Designing a minibinder for a Tat pathway signal sequence domain protein

The target is a Tat pathway signal sequence domain protein from Ascidiaceihabitans, and the sequence used here may be just one domain of it.

Target sequence: MQPMRHIFCVLTGLAALWGAAGSAGTTKGILMELNAADLVGEACRVTFVVTNQTDTPVDKAIYETVLFSEKGSVLMLTLFDFGALPTGVPRVRQFQVSDTSCSRIGMVLINGANTCTVAGDQNEICGSGLGTSSRIDIELKG

The starting binder has 73 residues: GEYTVEVDFEKFFDVVDGDVYVNIPIEPDEDEQINYIVKLDMTPEEVEKLKGKTKTVEVKIDDETGEVKLIIK

Co-folded model of the target and the binder:
């Protein structure tokens, strides 16, 4: 004789907390943040904070860099020399562009690494996995 | 401040809308690198005579205004 019993259907819906199992395994790269743009006389001083998150010190990083107007036209295509980027240390790199107000610049494009010296040789680490961000209204892409 | 730098006129100059610019890296401190991208009071033709040369450039930066003056040796 089976006892007719209490059907207790309590399914506690466990919202699967999407466990943040580590995006910590991402490819390490150079992180470049456009941090500020300040008017200095008739020039725009653009400030970057660059962190080499790789295990490889970079002896020289020079990027082909394009400044675009707010209308999307090219204002300037030049080389930005970021110098040495030691591993794990944020570096401040500034670029002061004469006769260019900051309001004229709509976007900065990192168009590729011109020079990336590691132990005397060209390396692709400066361009491979480059991360870009901006703290200001000027976009940084690359 | 005042600086003396060597500039490669093949790599670090550009022409934008008929104006000539030179990129001058200054490193006053290992944490503080500033590149000055400076308009030259020169025609592209005058700069063409410098192309492919490395020249000594004296750089005077007005600490109050940020104005940059160059003397190309």
């Amino acid at each position: 004789m089976q006892p007719m019993r209490h059907i207790f259907c309590v399914l506690t819906g466990l919202a699967a907390l999407w466990g943040a199992a580590g995006s910590a395994g991402t490819t390490k790269g150079i992180l470049m943040e456009l941090n500020a743009a300040d008017l200095v006389g008739e020039a725009c001083r653009v400030t970057f904070v660059v962190t080499n998150q790789t295990d490889t010190p970079v002896d020289k990083a020079i990027y082909e860099t394009v400044l675009f107007s707010e209308k999307g036209s090219v204002l300037m295509l030049t080389l930005f020399d970021f110098g040495a980027l030691p591993t794990g240390v944020p570096r401040v790199r500034q670029f002061q562009v004469s006769d260019t107000s900051c309001s004229r610049i709509g976007m900065v494009l990192i168009n590729g690494a011109n020079t990336c010296t590691v132990a005397g040789d060209q390396n692709e680490i400066c361009g491979s996995g480059l991360g870009t961000s901006s703290r200001i209204d000027i976009e940084l892409k690359g | 401040g005042e600086y003396t730098v060597e500039v490669d006129f093949e790599k670090f100059f550009d022409v934008v809308d008929g104006d000539v610019y030179v990129n001058i890296p200054i490193e006053p401190d290992e944490d503080e690198q500033i590149n000055y991208i400076v308009k030259l009071d020169m025609t592209p033709e005058e700069v063409e005579k410098l192309k492919g040369k490395t020249k000594t450039v004296e750089v005077k930066i007005d600490d109050e205004t940020g104005e940059v003056k160059l003397i190309i040796k």

The site consists mostly of strands. The binder's fourth strand pairs, backbone to backbone, with the target strand running from Q94 to S98, while other binder residues meet the target's M76 to D81 stretch and its R45 and R91.

All structures and outcomes here are model predictions, with no experimental test behind them. Each design is compared with the reference, the best design up to that point.

1. What happens when N23F and G66K are made together? Binder N23 hydrogen-bonds to the backbone of target L79, and binder G66 uses its backbone to bond to target Q96. Predicted affinity falls sharply, and the model cannot place the binder with confidence. Losing the amide or crowding the glycine's position could each be responsible.

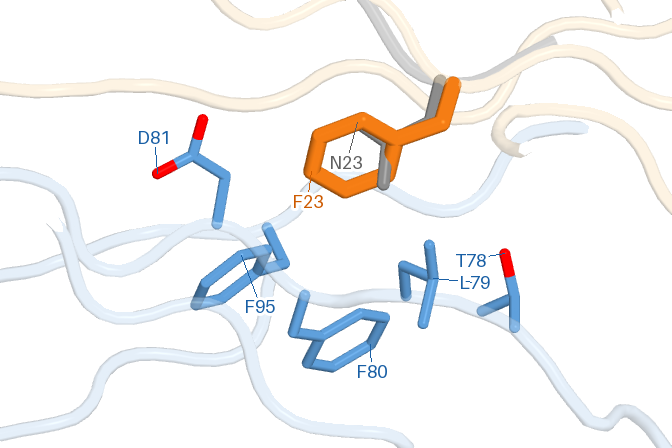
N23F near target T78, L79, F80, D81 and F95, with the old side chain gray, the new one orange and the target blue. Only one of the repeated predictions is pictured each time, with dashes for its possible hydrogen bonds; the text follows the consensus of the predictions, so the two can differ.

2. How does N35F fare? Binder N35, in the pairing strand, bonds to the backbone of target D81, rests against F95 and pairs with Q94 and Q96. This design is a poorer predicted binder. Phenylalanine keeps the pairing and touches D81 and F95, but the D81 bond goes, and binder Q33 loses contacts with target D81 and R93. The ring is probably too bulky here.

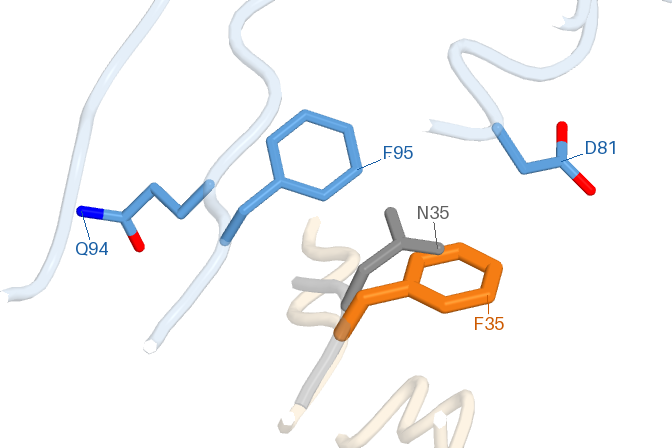
N35F beside target D81, Q94 and F95.

3. What does D14H do in the second strand, where the aspartate only grazes target M76, L77 and T78? The edit is predicted to be harmless, with no real gain. Histidine settles against M76 and binder I37 reaches target F95, but these contacts appear to add little.

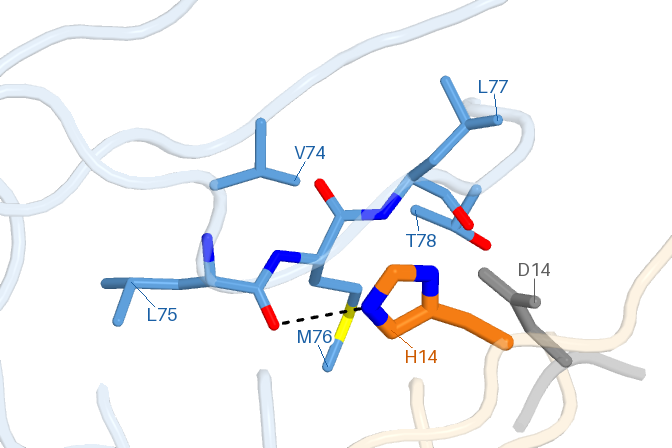
D14H beside target residues V74 to T78.

4. What comes of combining E30F and Y36D? Binder E30 sits in a loop with no lasting target contact, while Y36, in the pairing strand, lies against target Q96. The pair is predicted to impair binding severely, and no reliable bound arrangement emerges. Aspartate is a poor strand former and lacks the ring that covered Q96, though E30F may share the blame.

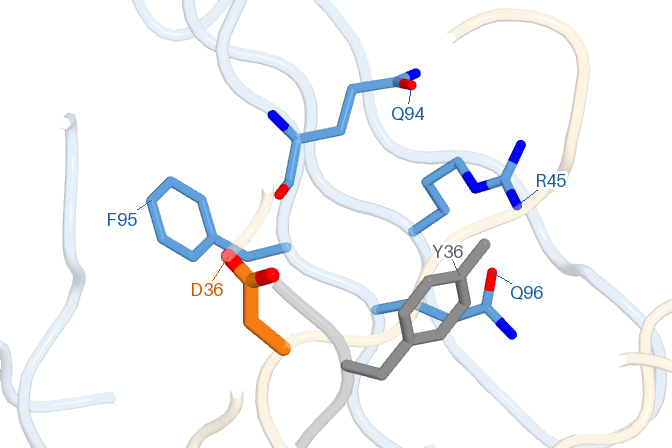
Y36D laid onto the earlier design's pose, with target R45, Q94, F95 and Q96.

5. What is the effect of I37W? Binder I37 nestles among target M76, F80 and V97, and its backbone bonds to Q96 and S98. Predicted affinity falls. Tryptophan keeps the backbone bonds but touches T78 in place of F80, and binder Y21 loses its contact with target M76. This hydrophobic patch seems to fit a compact branched side chain better than a broad ring.

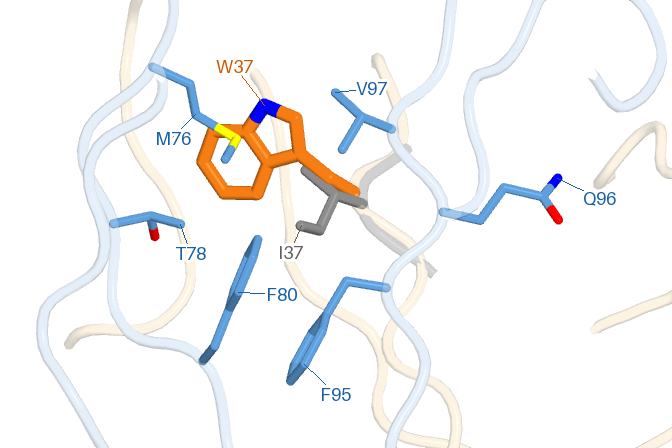
I37W among target M76, T78, F80, F95, Q96 and V97.

6. Does E32S matter, at a loop position that just brushes target V92 and R93? Predicted binding is essentially unchanged. Serine makes no persistent target contact, and binder I37 picks up target F95. The glutamate probably contributes little.

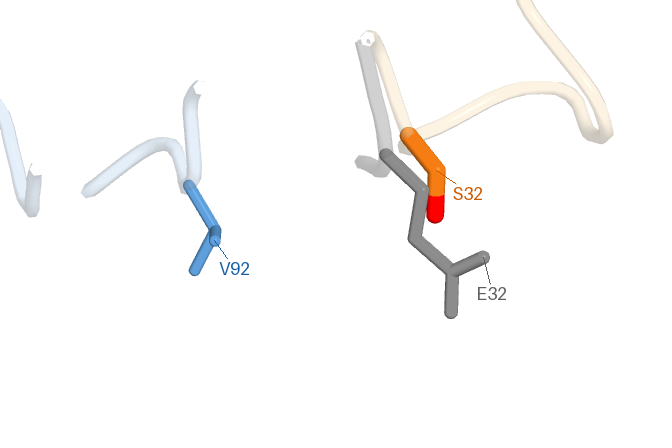
E32S near target V92.

7. What follows from P25V in the third strand, where proline lightly touches target D81? The edit is predicted to improve binding. Valine sits against D81, and binder N35 now does too. Valine favors strands and has the backbone NH that proline lacks, so it may steady this part of the binder. This design becomes the reference.

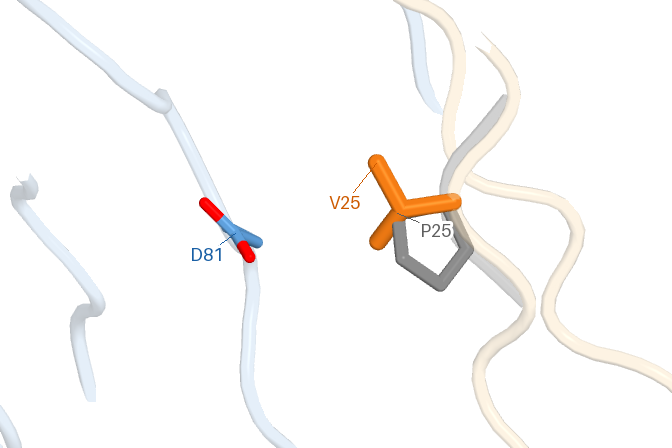
P25V beside target D81.

8. How do Y36Q and V38S perform together? In the pairing strand, Y36 leans on target Q96 and V38 skims target S98. The result is a much poorer predicted binder. Q36 bonds to both target residues and S38 to S98, but binder D31 and K39 lose backbone bonds to target R93 and S98, respectively. The new bonds may not make up for removing two good strand formers.

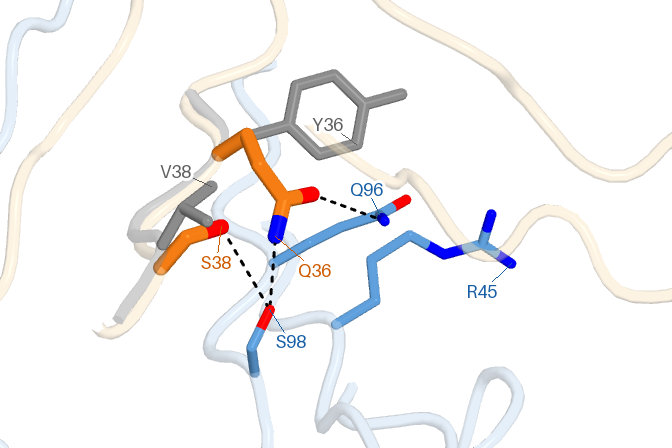
Y36Q and V38S with target R45, Q96 and S98.

9. What if D14H is paired with I24V? In this reference, binder D14 touches target T78 and bonds to its backbone, while I24 has no regular target contact. Predicted affinity rises. H14 touches and bonds to T78, binder N23 gains a bond to it too, and binder K11 gains contacts with target L79 and N114. V24 stays off the target. D14H alone made no difference before P25V, so the gain could come from I24V or from the combination. Both edits join the reference.

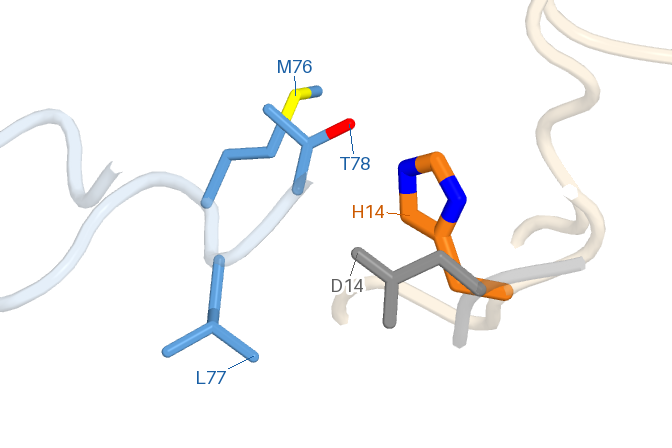
D14H beside target M76, L77 and T78.

10. Where do N23D and I34A lead? Binder N23 bonds to target T78 and the L79 backbone, and I34 lies against target Q94. Together they are predicted to be very harmful. Both new residues make only glancing contact, and binder K11 loses target L79 and N114. Aspartate lacks the amide's hydrogen-bond donor and alanine offers less surface, so either may be at fault.

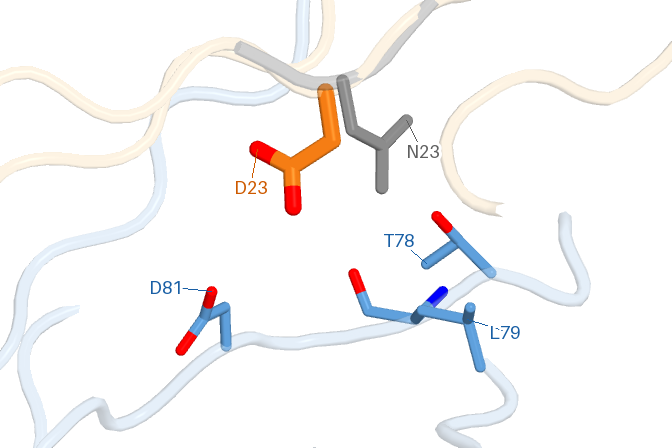
N23D near target T78, L79 and D81.

11. How about Y36N with V38T, replacing the ring on target Q96 and the valine that grazes target S98? Predicted affinity drops steeply. Neither new residue does more than brush the target, and binder K11 loses target L79, N114 and T115. Threonine keeps valine's branched shape, which points suspicion toward the lost tyrosine without proving it.

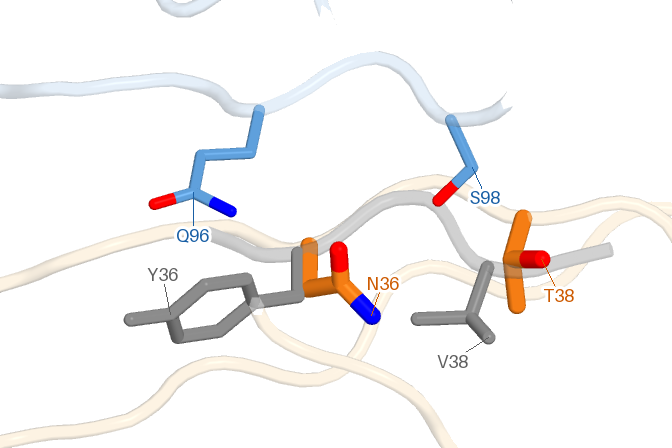
Y36N and V38T beside target Q96 and S98.

12. What results from Y36H with G66Y, at two binder positions that meet target Q96, one by its ring and one by a backbone bond? They are predicted to impair binding greatly. Histidine still rests on Q96, but Y66 has no stable target contact. Glycine may permit a close approach that tyrosine cannot, although the smaller ring at 36 could also matter.

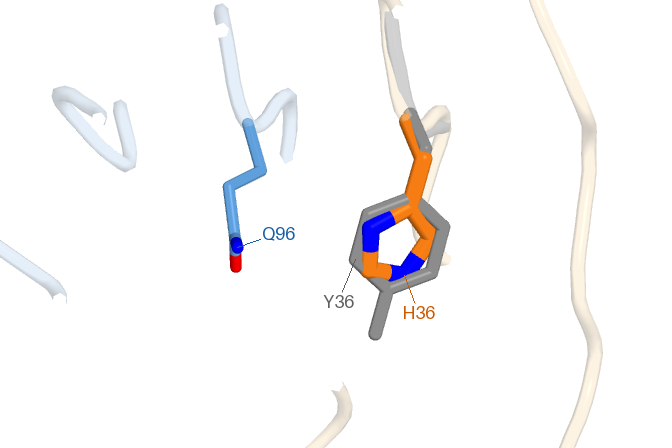
Y36H beside target Q96.

13. What does K11I change? From its loop, binder K11 lies on target L79 and bonds to N114 and T115. The edit is predicted to be harmful. Isoleucine cannot form those side-chain bonds and scarcely reaches L79, suggesting that lysine's length and polar tip both suit this spot.

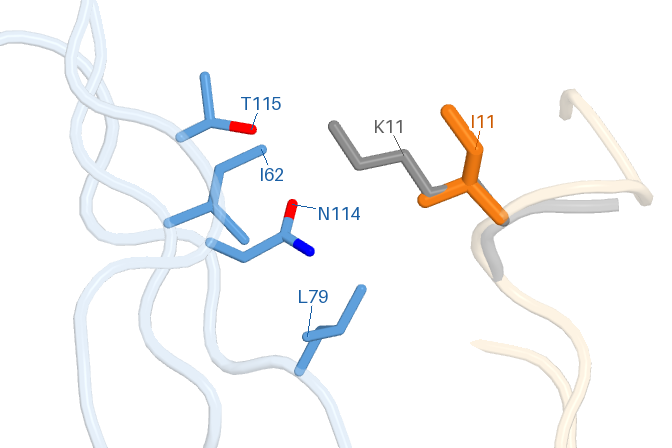
K11I with target I62, L79, N114 and T115.

14. How does Y21M turn out, where the third strand's tyrosine covers target M76? It gives a poorer predicted binder. Methionine hardly meets M76, and binder K39 loses its backbone bond to target S98. A flat, rigid ring probably supports the target's methionine better than a flexible chain does.

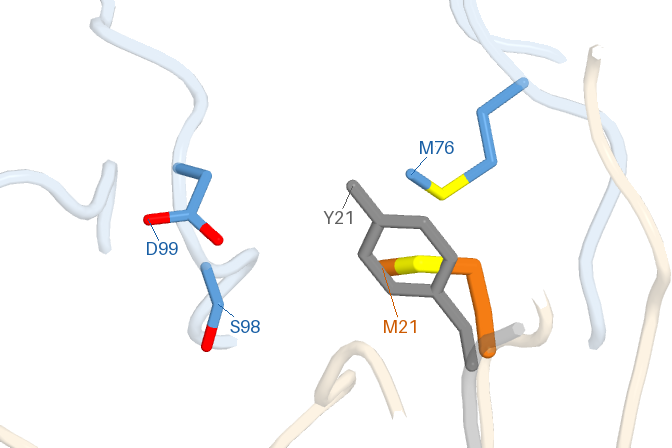
Y21M near target M76, S98 and D99.

15. What happens with H14Y, given that histidine touches and bonds to target T78? Predicted affinity holds about level. Tyrosine keeps both interactions and adds target M76, while binder K11 loses target L79 and N114, and binder N23 loses its T78 bond. Gains and losses may cancel, and H14 stays.

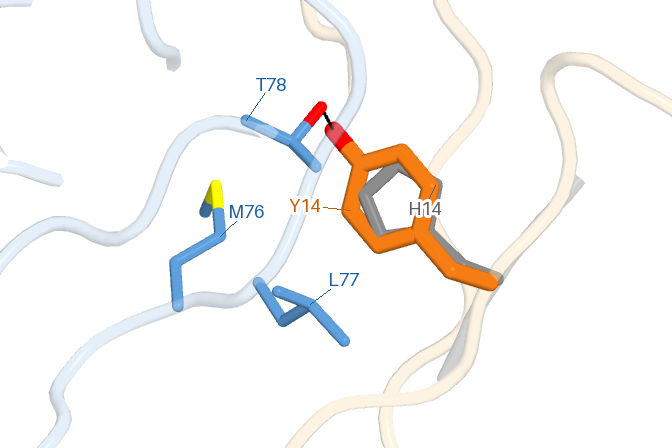
H14Y beside target M76, L77 and T78.

16. Does F13L make a difference, at a second-strand position with no sustained target contact? It is predicted to be helpful. Leucine also stays off the target, while binder I34 gains target R45 and binder K11 loses target L79. These contacts do not explain the gain, which may arise within the binder's own fold. F13L is carried into the reference.

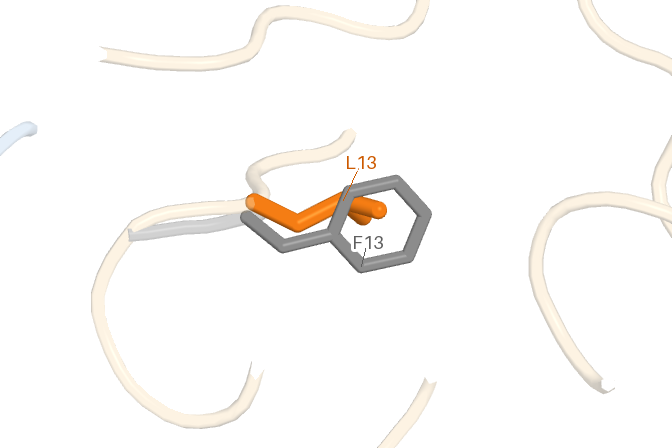
F13L, with no target residue close enough to be drawn.

17. What do K11Y and D31E do together? Binder K11 bonds to target N114 and T115, while D31, also in a loop, touches target R91, forms a salt bridge with it and makes a backbone bond to R93. Predicted affinity falls. Y11 merely grazes target L79, and E31 keeps only the R93 bond. Glutamate may be too long to place its charge well, but the lost lysine bonds could equally account for the result.

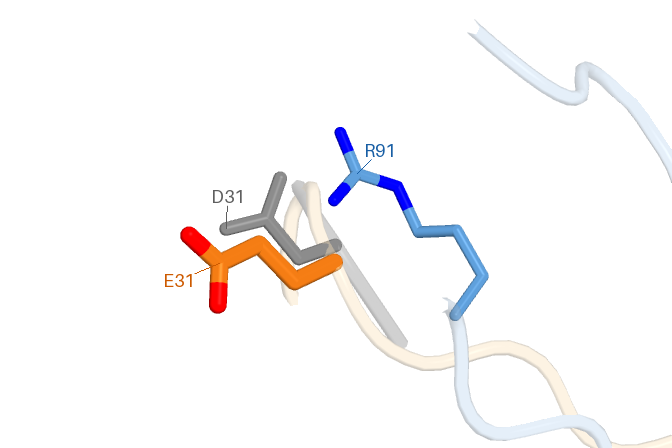
D31E near target R91.

18. How does N35T compare? Binder N35 bonds to the target D81 backbone, touches D81 and F95, and pairs with Q94 and Q96. The edit is predicted to be harmless, though no better, so N35 stays. Threonine keeps the pairing and the F95 contact but lets go of D81. That bond thus looks dispensable, which supports bulk as the trouble with N35F.

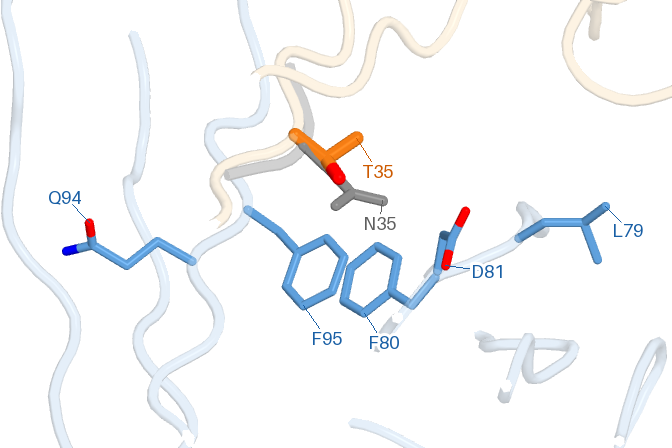
N35T with target L79, F80, D81, Q94 and F95.

19. What is the effect of V25P, which restores proline where valine rests on target D81? Predicted affinity falls a long way. Proline still touches D81, but binder N23 loses its bond to target T78. Since the D81 contact survives, valine's advantage probably lies in the shape of the strand.

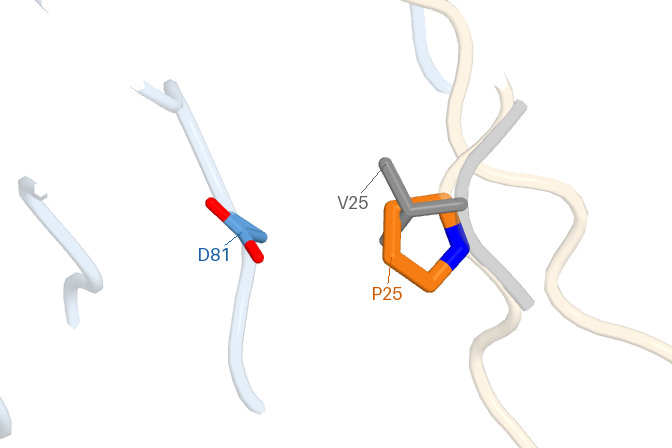
V25P beside target D81.

The best design overall is design 16, carrying F13L, D14H, I24V and P25V. It is a far better predicted binder than the start, and its interface is modelled with confidence.

Final sequence: GEYTVEVDFEKFLHVVDGDVYVNVVIEPDEDEQINYIVKLDMTPEEVEKLKGKTKTVEVKIDDETGEVKLIIK

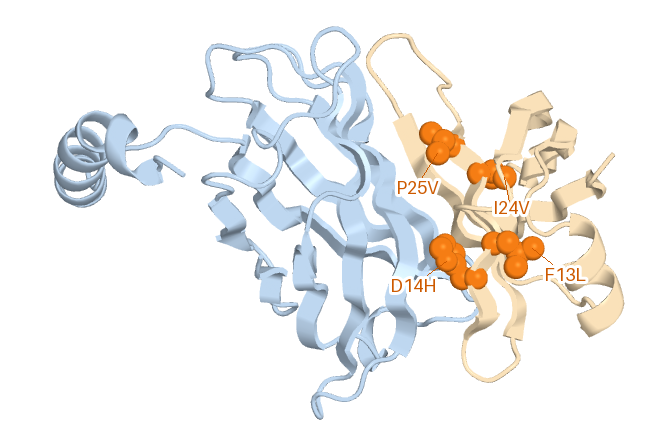
The final complex, with the target pale blue, the binder pale orange and side chains that differ from the start as orange spheres.

The predictions favor a binder strand that pairs with target Q94, Q96 and S98. Along it, they favor a small polar residue such as asparagine or threonine at binder position 35, and isoleucine at 37 against target M76 and V97. Tyrosine at 36 and glycine at 66, both meeting target Q96, look worth keeping, as does I34 on target R45 and Q94, although these were only changed alongside other edits.

Beside that strand, the models prefer tyrosine at binder 21 over target M76, valine at 25 near target D81, and lysine at 11 to reach target N114 and T115. Histidine or tyrosine serves at 14, against target T78. Paired edits give weaker support for an amide at 23, bonding to target T78 and L79, and aspartate at 31, facing target R91. Away from the interface, leucine is preferred to phenylalanine at 13.

The predictions argue against large rings at binder 35 or 37, proline at 25, a hydrophobic residue at 11, and giving up the tyrosines at 21 and 36.